# Walking through a minibinder interface on a ChsH2 OB-fold domain

The binder covered a stretch of β-sheet and the loops around it on the ChsH2 C-terminal OB-fold domain-containing protein of *Steroidobacter denitrificans*. This surface offered an exposed strand edge, several aromatic side chains and a proline-rich loop. The structures and changes in binding described here were all computed, and none was measured.

Target sequence: MKRRHIAPDLFEETSAGPRLVGGRNKTDGRVVFPLPGGSERELYERMLLGSKGTLWGWTVQRFRPGSPPYAGAGKDDFRPFVVGFLSIPDEVIVEGYIEAEPDTLRVGQPMELTTRVFSTNADGTEVTIYAFRPTI

Starting binder, 90 residues: GRSRTIKIRDKEREQIYEFHMSTEPDPRQNDPVAFLLEVLEEAEDMDADEFKRALVEKFSKLMGRKMSEREVKERLKRNPEFLRLYFIIQ

Structure prediction before any mutation:
């Protein structure tokens, strides 16, 4: 089974688990995610972000958008999914997929980084993306 | 923690998008997510078209030039690692 990340240099596996790849602005010290590419890349020092945070907010996508560019499921297999905003202490708020039932979520809930299969290509390659789940 | 729900109406599709969020602003830094959260915090009683226009205006201000809705959508799509509000409020 071949696997690849949804984007290069977005998150990486470490001996302690996955970590998001962000940037610290060289001038003012602000943390951003993702690490910018292109001409802006040189403004930042690459850094690994904390893998835990608290849920700042969320929304549930309950119906299929007209043409979702990143959905892994086919048109007839749509499942509602949760998008959340995780506040990583002293760093940044990160938007990501939340692996939890929406009715169990609460603002301030402890969350941790994980990974999941986002989609599977026609050749069987699994595309992975970062996600968050309750730490309890 | 303290929270609220913001509802944005899509009149054309007769749908309501619900966003649940902290009532406490995060003081950290301006970044793309914090920018979108600022738009969401101001979105109470906006319909979906008003929200999209507000997002385009905020992006234009950030970039220092007028951007079209198409340019904003394409910029968001080029970062597939984000599950942005664009997929929810298209």
């Amino acid at each position: 089974m071949k696997r690849r990340h949804i984007a290069p240099d977005l998150f990486e596996e470490t001996s302690a688990g996955p970590r998001l790849v962000g940037g610290r602005n060289k001038t003012d010290g602000r943390v951003v995610f993702p690490l910018p590419g292109g001409s802006e890349r040189e403004l930042y020092e690459r850094m690994l972000l904390g893998s835990k945070g608290t849920l700042w907010g969320w929304t549930v996508q309950r119906f299929r958008p007209g043409s979702p560019p990143y959905a892994g499921a086919g048109k007839d297999d749509f499942r509602p999914f949760v998008v959340g905003f995780l506040s990583i202490p002293d760093e940044v708020i990160v938007e990501g997929y939340i692996e939890a039932e929406p009715d169990t979520l609460r603002v301030g809930q402890p969350m941790e980084l994980t990974t999941r299969v986002f989609s599977t290509n026609a050749d069987g390659t699994e595309v992975t993306i970062y996600a968050f789940r309750p730490t309890i | 923690g303290r929270s609220r729900t913001i509802k944005i109406r899509d009149k054309e599709r007769e749908q309501i998008y619900e966003f649940h969020m902290s009532t406490e602003p995060d003081p950290r830094q301006n970044d793309p997510v914090a920018f979108l959260l600022e738009v969401l915090e101001e979105a109470e009683d906006m319909d979906a078209d008003e929200f999209k226009r507000a997002l385009v205006e905020k992006f234009s201000k950030l970039m220092g030039r007028k951007m079209s809705e198409r340019e904003v959508k394409e910029r968001l799509k080029r970062n597939p690692e984000f599950l942005r509000l664009y997929f929810i409020i298209q």

In the starting model, the binder's second strand paired with the target strand running from Trp56 to Thr59. The binder's first helix rested against target Trp56, Phe85 and Ile93, while its fourth helix began beside target Glu95. Each mutant was made from the running best, initially this design, and compared with it.

## 1. p.Arg28Tyr

Following p.Arg28Tyr, predicted binding was essentially unaltered. Binder Arg28, in a loop, had hydrogen-bonded to target Ser87 and the Ile88 backbone. Tyrosine kept the Ile88 bond, added one to the target's Asp90 backbone and lay along Pro89 to Ile93. However, both this position and binder Asp26 lost their bonds to target Ser87, so gains and losses may have cancelled. Arginine stayed.

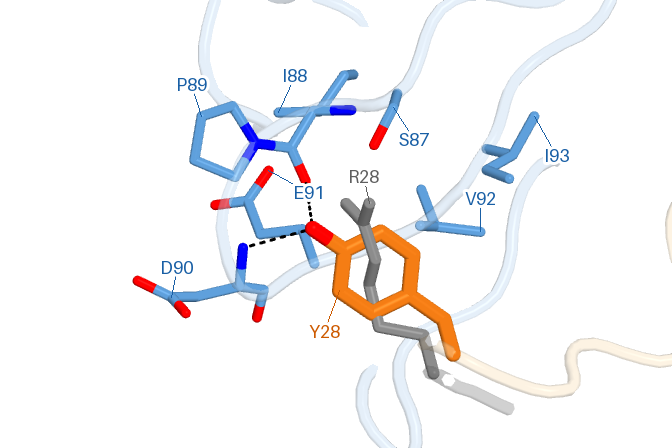
The p.Arg28Tyr site beside target Ser87 to Ile93, with the old side chain in gray, the new one in orange and target residues in blue. Each close-up shows one of several predicted models, with close polar atoms joined by dashes; the description keeps to bonds found in a majority of the models.

## 2. p.Asn30Met

The p.Asn30Met mutant was predicted to underperform the running best and was dropped. Binder Asn30, a loop residue, had only grazed target Arg30, and with methionine the complex could not be modelled reliably. So faint a contact does not explain the loss, although the loop may need a small polar residue here.

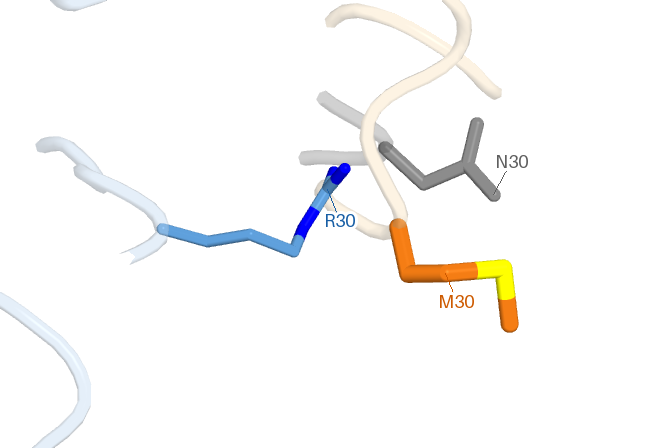
Binder p.Asn30Met near target Arg30.

## 3. p.Ile88Ala

With p.Ile88Ala, predicted affinity worsened, and the mutation was discarded. Binder Ile88, in the fourth helix, had made no consistent contact with the target, yet alanine left the binder's placement uncertain. Isoleucine's hydrophobic bulk may support the binder's own fold.

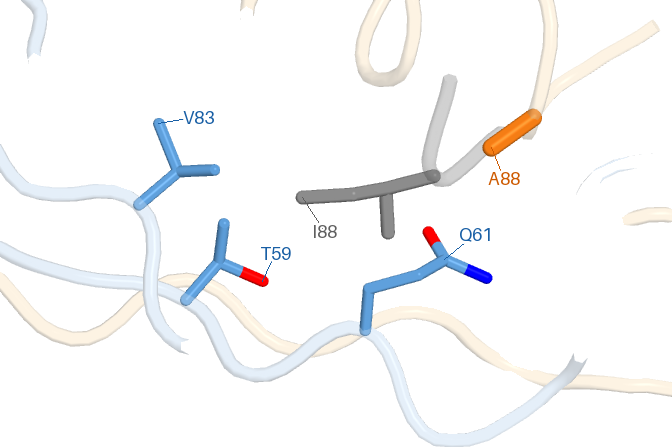
Binder p.Ile88Ala with target Thr59, Gln61 and Val83.

## 4. p.Leu37Ile

The mutation p.Leu37Ile had no clear effect on modelled binding. From the first helix, binder Leu37 had touched target Trp56, Phe85 and Ile93, whereas isoleucine, which branches nearer the backbone, reached only Trp56. Elsewhere, binder Phe87 traded target Tyr70 for Gln61. The reduced packing at position 37 seemed tolerable, but leucine was retained.

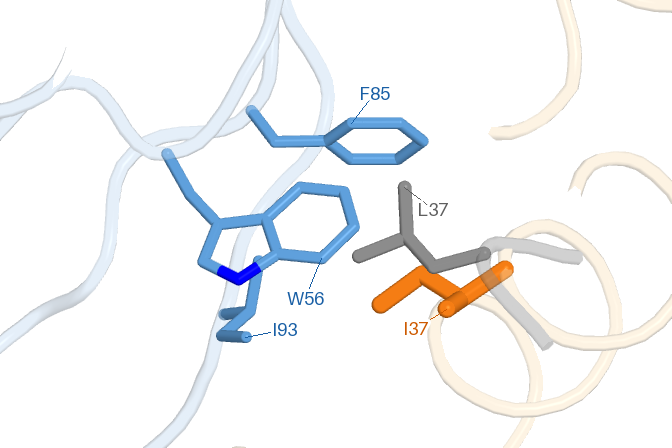
Binder p.Leu37Ile facing target Trp56, Phe85 and Ile93.

## 5. p.Gln15Lys and p.Ile88Thr

After p.Gln15Lys and p.Ile88Thr, predicted binding was reduced, and neither was kept. Binder Gln15, on the second strand, had leaned against target Phe63, but the double mutant gave no dependable binding geometry. The effects cannot be separated, though threonine, like alanine before it, removed hydrophobic bulk from binder position 88.

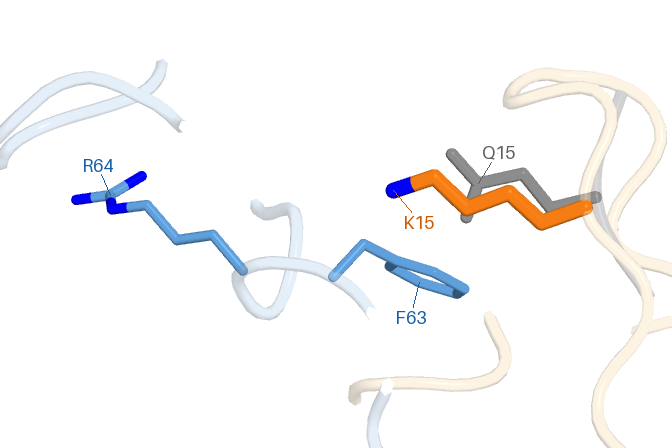
Binder p.Gln15Lys near target Phe63 and Arg64.

## 6. p.His20Gly and p.Val33Asp

Carrying p.His20Gly and p.Val33Asp, the binder was expected to do worse than the running best. Binder His20 had paired backbone to backbone with target Trp58 and rested on its side chain, while Val33, in the first helix, had touched target Ile93. The mutant could not be placed with confidence and was set aside. Glycine may have loosened the strand, aspartate may have put charge against a hydrophobic patch, or both.

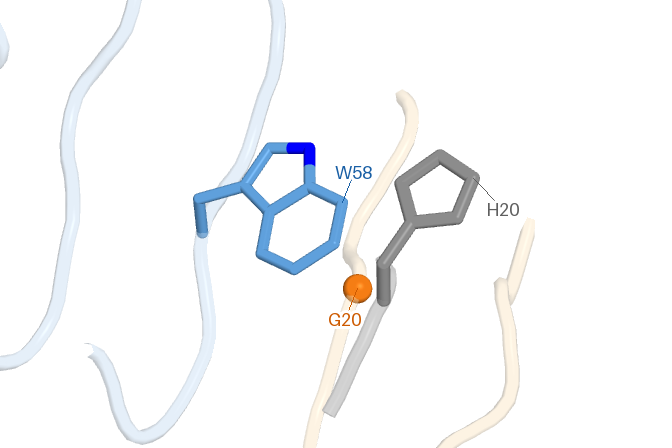
Binder p.His20Gly beside target Trp58.

## 7. p.Glu24Arg

Predicted affinity was maintained with p.Glu24Arg. Both side chains at this loop position merely brushed target Trp56, and the only other change was that binder Arg28 lost contact with target Asp90. Charge apparently mattered little so far out on the rim, and glutamate remained.

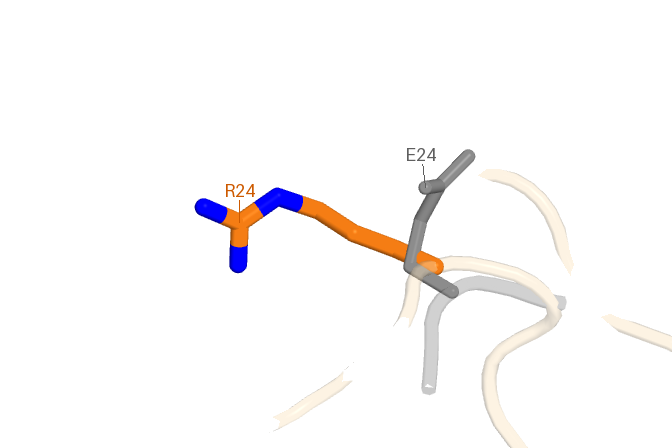
Binder p.Glu24Arg, with no target residue close enough to draw.

## 8. p.Leu37Ala

In the model, p.Leu37Ala was neutral for binding. Like isoleucine, alanine kept target Trp56 and gave up Phe85 and Ile93. Binder Asp26, Leu83 and Phe87 also lost contact with target Ile93, Tyr97 and Tyr70, respectively. Together, the two substitutions suggest that leucine's reach was dispensable, though neither displaced it from the running best.

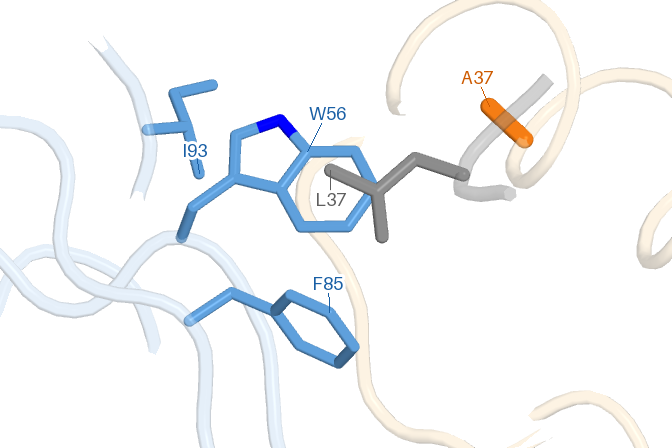
Binder p.Leu37Ala facing target Trp56, Phe85 and Ile93.

## 9. p.Phe82Trp

Following p.Phe82Trp, computed binding was much the same, so phenylalanine stayed. This binder residue, just before the fourth helix, skimmed target Glu95 with either ring, and the larger one evidently found no extra surface. Binder Arg28 exchanged target Asp90 for Val92, and binder Leu83 lost target Tyr97.

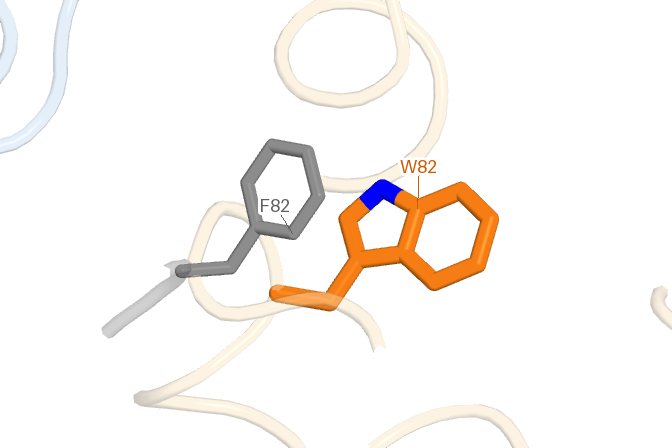
Binder p.Phe82Trp, with the old binder laid onto the new pose and no target residue close enough to draw.

## 10. p.Leu83Met

The p.Leu83Met binder fell short of the running best in predicted binding and was rejected. At the start of the fourth helix, binder Leu83 had hydrogen-bonded through its backbone to target Glu95 and nestled against Tyr97. Methionine yielded no trustworthy complex. It is also hydrophobic, but unbranched and more flexible, which suggests that shape mattered here.

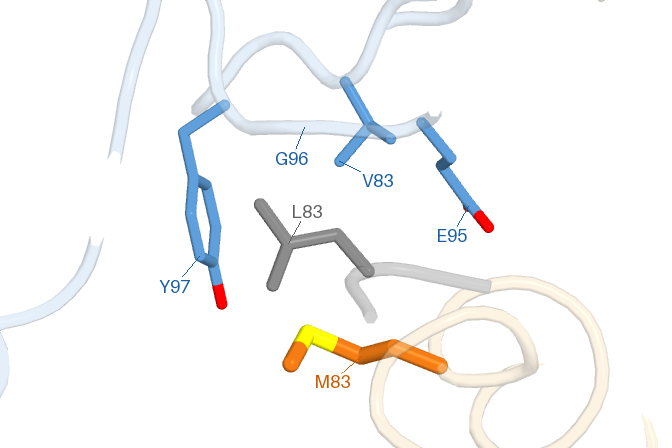
Binder p.Leu83Met with target Val83, Glu95, Gly96 and Tyr97.

## 11. p.Glu24Val

With p.Glu24Val, expected affinity held steady. Valine, like glutamate, hardly reached target Trp56, and no other contacts changed. Acidic, basic and hydrophobic residues had now behaved alike at this binder position, so it was probably contributing little. Glutamate was left in place.

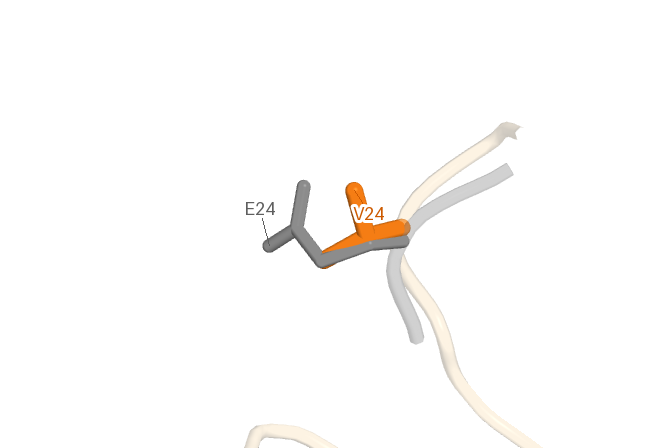
Binder p.Glu24Val, with no target residue near enough to be shown.

## 12. p.Leu83Asn

The mutation p.Leu83Asn was unfavorable for predicted binding and was not kept. Asparagine roughly matches leucine's size but is polar, and the leucine's seat beside target Glu95 and Tyr97 gave way to an uncertain pose. Taken with the methionine result, this suggests that binder position 83 needed both leucine's shape and its hydrophobicity.

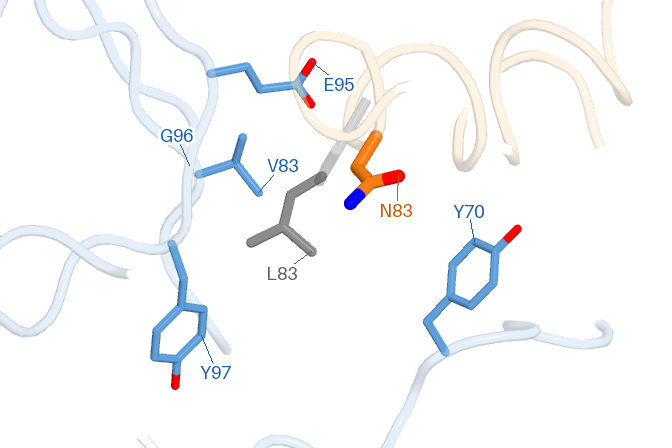
Binder p.Leu83Asn, laid onto the earlier design's pose, with target Tyr70, Val83, Glu95, Gly96 and Tyr97.

## 13. p.Arg84Trp

After p.Arg84Trp, modelled binding was about unchanged. Binder Arg84, in the fourth helix, had lain against target Glu95 and bonded to it through the backbone. Tryptophan also touched and hydrogen-bonded to Glu95, and it reached target Val83. The positive charge thus seemed unnecessary despite the neighboring acid, but the ring brought no advantage and was not adopted.

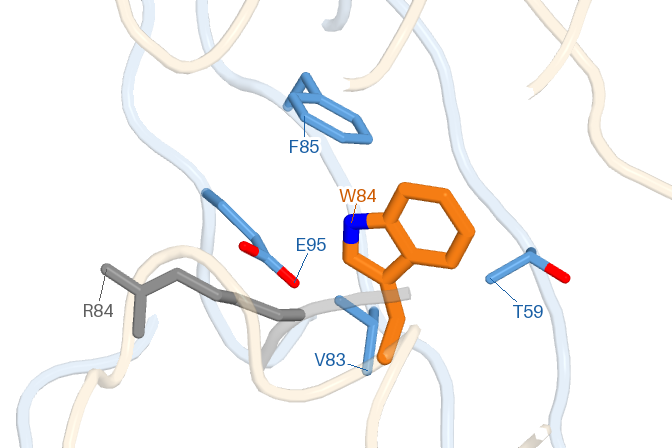
Binder p.Arg84Trp with target Thr59, Val83, Phe85 and Glu95.

## 14. p.Val33Ala and p.Arg84Leu

With p.Val33Ala and p.Arg84Leu, the binder was predicted to perform like the running best. Binder Ala33 nearly lost touch with target Ile93, while Leu84 kept the backbone bond to target Glu95 and reached Thr59 and Phe85. A loss may have offset a gain, or both changes may have been neutral. Neither went forward.

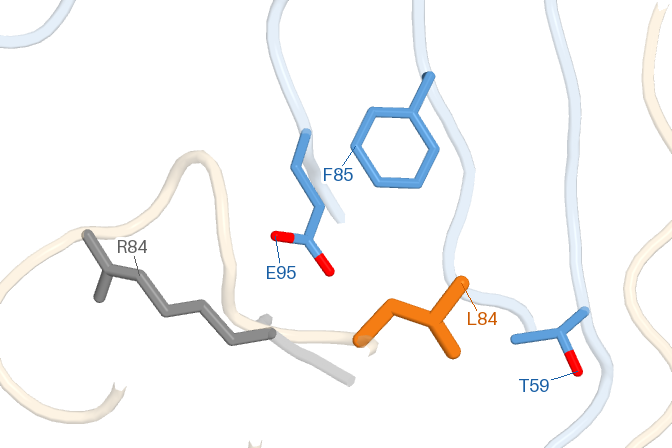
Binder p.Arg84Leu with target Thr59, Phe85 and Glu95.

## 15. p.Met21Tyr and p.Arg84Met

Predicted affinity improved with p.Met21Tyr and p.Arg84Met, and this mutant became the running best. On the binder's second strand, Tyr21 lay against target Trp56 as methionine had, now offering an aromatic ring. Binder Met84 preserved the backbone bond to target Glu95 while its side chain moved onto Thr59. Binder Arg28, Pro80 and Phe87 also gained contacts with target Val92, Pro34 and Gln61, respectively. Neither mutation was tested alone, so the credit belongs to the pair.

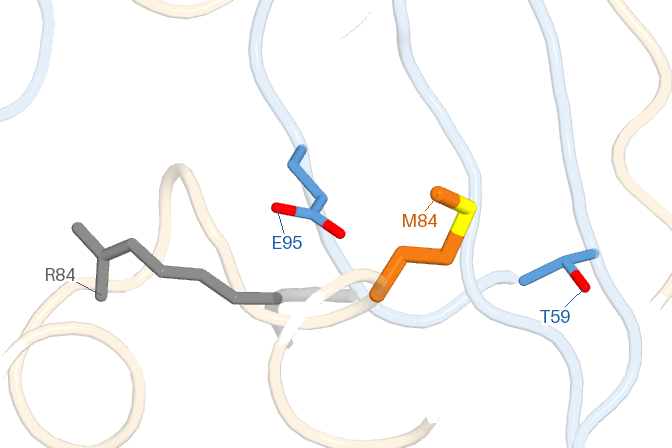
Binder p.Arg84Met beside target Thr59 and Glu95.

## 16. p.Tyr17Trp

The mutation p.Tyr17Trp was favorable for computed binding and joined the running best. Binder Tyr17, on the second strand, had contacted only target Phe63, whereas tryptophan spanned Thr59, Gln61 and Phe63. The broader ring probably helped by covering more surface beside the paired strands. Binder Asn30 also gained a hydrogen bond to the target's Ile93 backbone, while binder Gln15 lost contact with target Phe63.

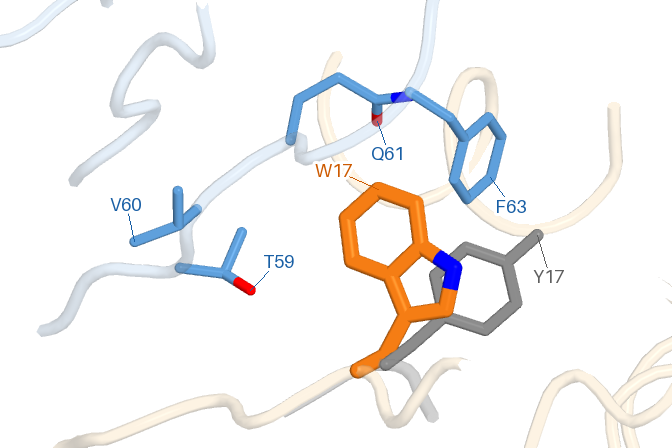
Binder p.Tyr17Trp along target Thr59, Val60, Gln61 and Phe63.

## 17. p.Glu81Gln

Following p.Glu81Gln, predicted binding was greatly enhanced, and the mutation was carried forward. In the running best, the binder's loop residue Glu81 had made only glancing contact with target Pro34 and Glu95. Glutamine hydrogen-bonded to the backbones of target Phe33, Ile93 and Glu95 and fitted against Phe33 and Val94. Binder Pro80 reached target Phe33 too.

The two side chains are almost the same size, but an amide can donate hydrogen bonds to backbone carbonyls, which a carboxylate cannot. Removing a negative charge near target Glu95 may also have helped.

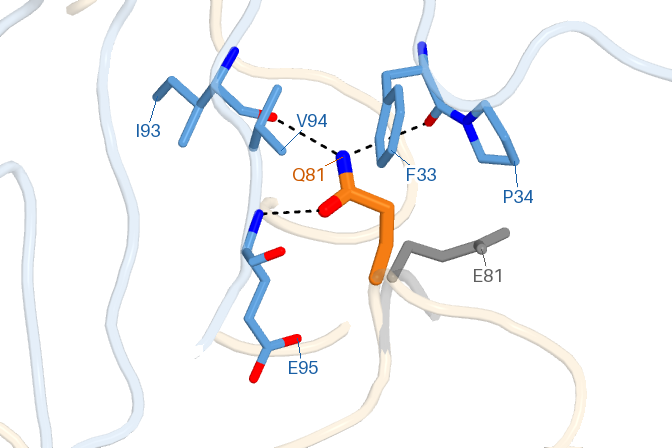
Binder p.Glu81Gln among target Phe33, Pro34, Ile93, Val94 and Glu95.

## 18. p.Pro25Glu

The p.Pro25Glu mutant was predicted to match the running best. Binder Pro25, in a loop, had made no lasting target contact. Glutamate touched target Trp56, bonded to it through the backbone and hydrogen-bonded to Ser87. Binder Arg28, however, lost its own bond to target Ser87 and its contacts with Pro89 and Glu91. The loop seemed to have traded one grip for another, and proline stayed.

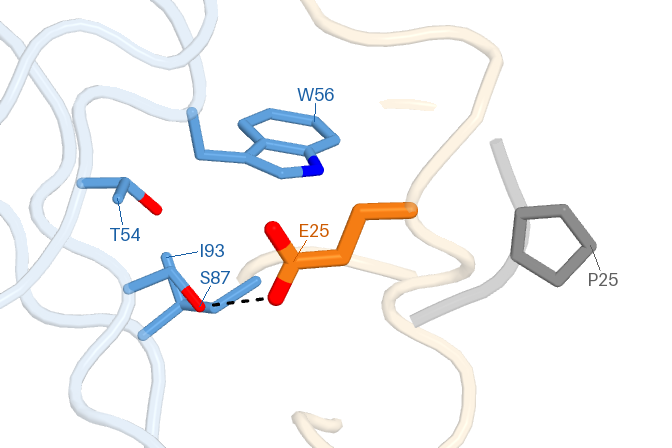
Binder p.Pro25Glu with target Thr54, Trp56, Ser87 and Ile93.

## What this target wants from a binder

The best design overall was mutant 17, combining p.Tyr17Trp, p.Met21Tyr, p.Glu81Gln and p.Arg84Met. Its interface was modelled with confidence, and it was predicted to bind far better than the starting design.

Final binder: GRSRTIKIRDKEREQIWEFHYSTEPDPRQNDPVAFLLEVLEEAEDMDADEFKRALVEKFSKLMGRKMSEREVKERLKRNPQFLMLYFIIQ

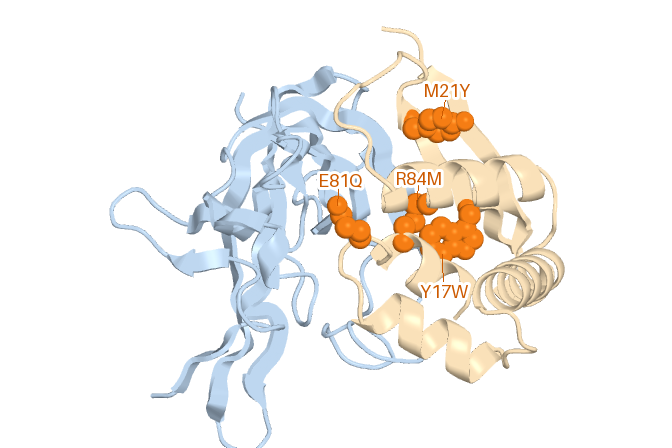
The whole final complex, with the target in pale blue, the binder in pale orange and the side chains that differ from the start as orange spheres.

The predictions favor a binder strand that pairs through residues 18, 20 and 22 with target Thr59, Trp58 and Trp56, with a broad aromatic side chain at binder position 17 covering target Thr59, Gln61 and Phe63. They most strongly favor a neutral amide at binder position 81, where glutamine reached the target backbone at Phe33, Ile93 and Glu95.

Next to it, the backbone of binder residues 82 to 84 held target Glu95, and leucine was preferred at 83, against target Tyr97. Binder Tyr21 and Met84 were favored as a pair. Binder Asp26 and Arg28 supplied hydrogen bonds to target Ser87, and binder Phe87 lay against the target's proline-rich loop, although the need for Asp26 and Phe87 was never tested directly. Binder positions 24, 25, 28, 37 and 82 tolerated the substitutions tried.

The predictions argue against glutamate at binder position 81, methionine or asparagine at 83, methionine at 30, a smaller residue at 88, and glycine at 20 combined with aspartate at 33. They also caution against judging a mutation by its new contacts alone, since these brought no clear gain when neighboring residues gave up theirs.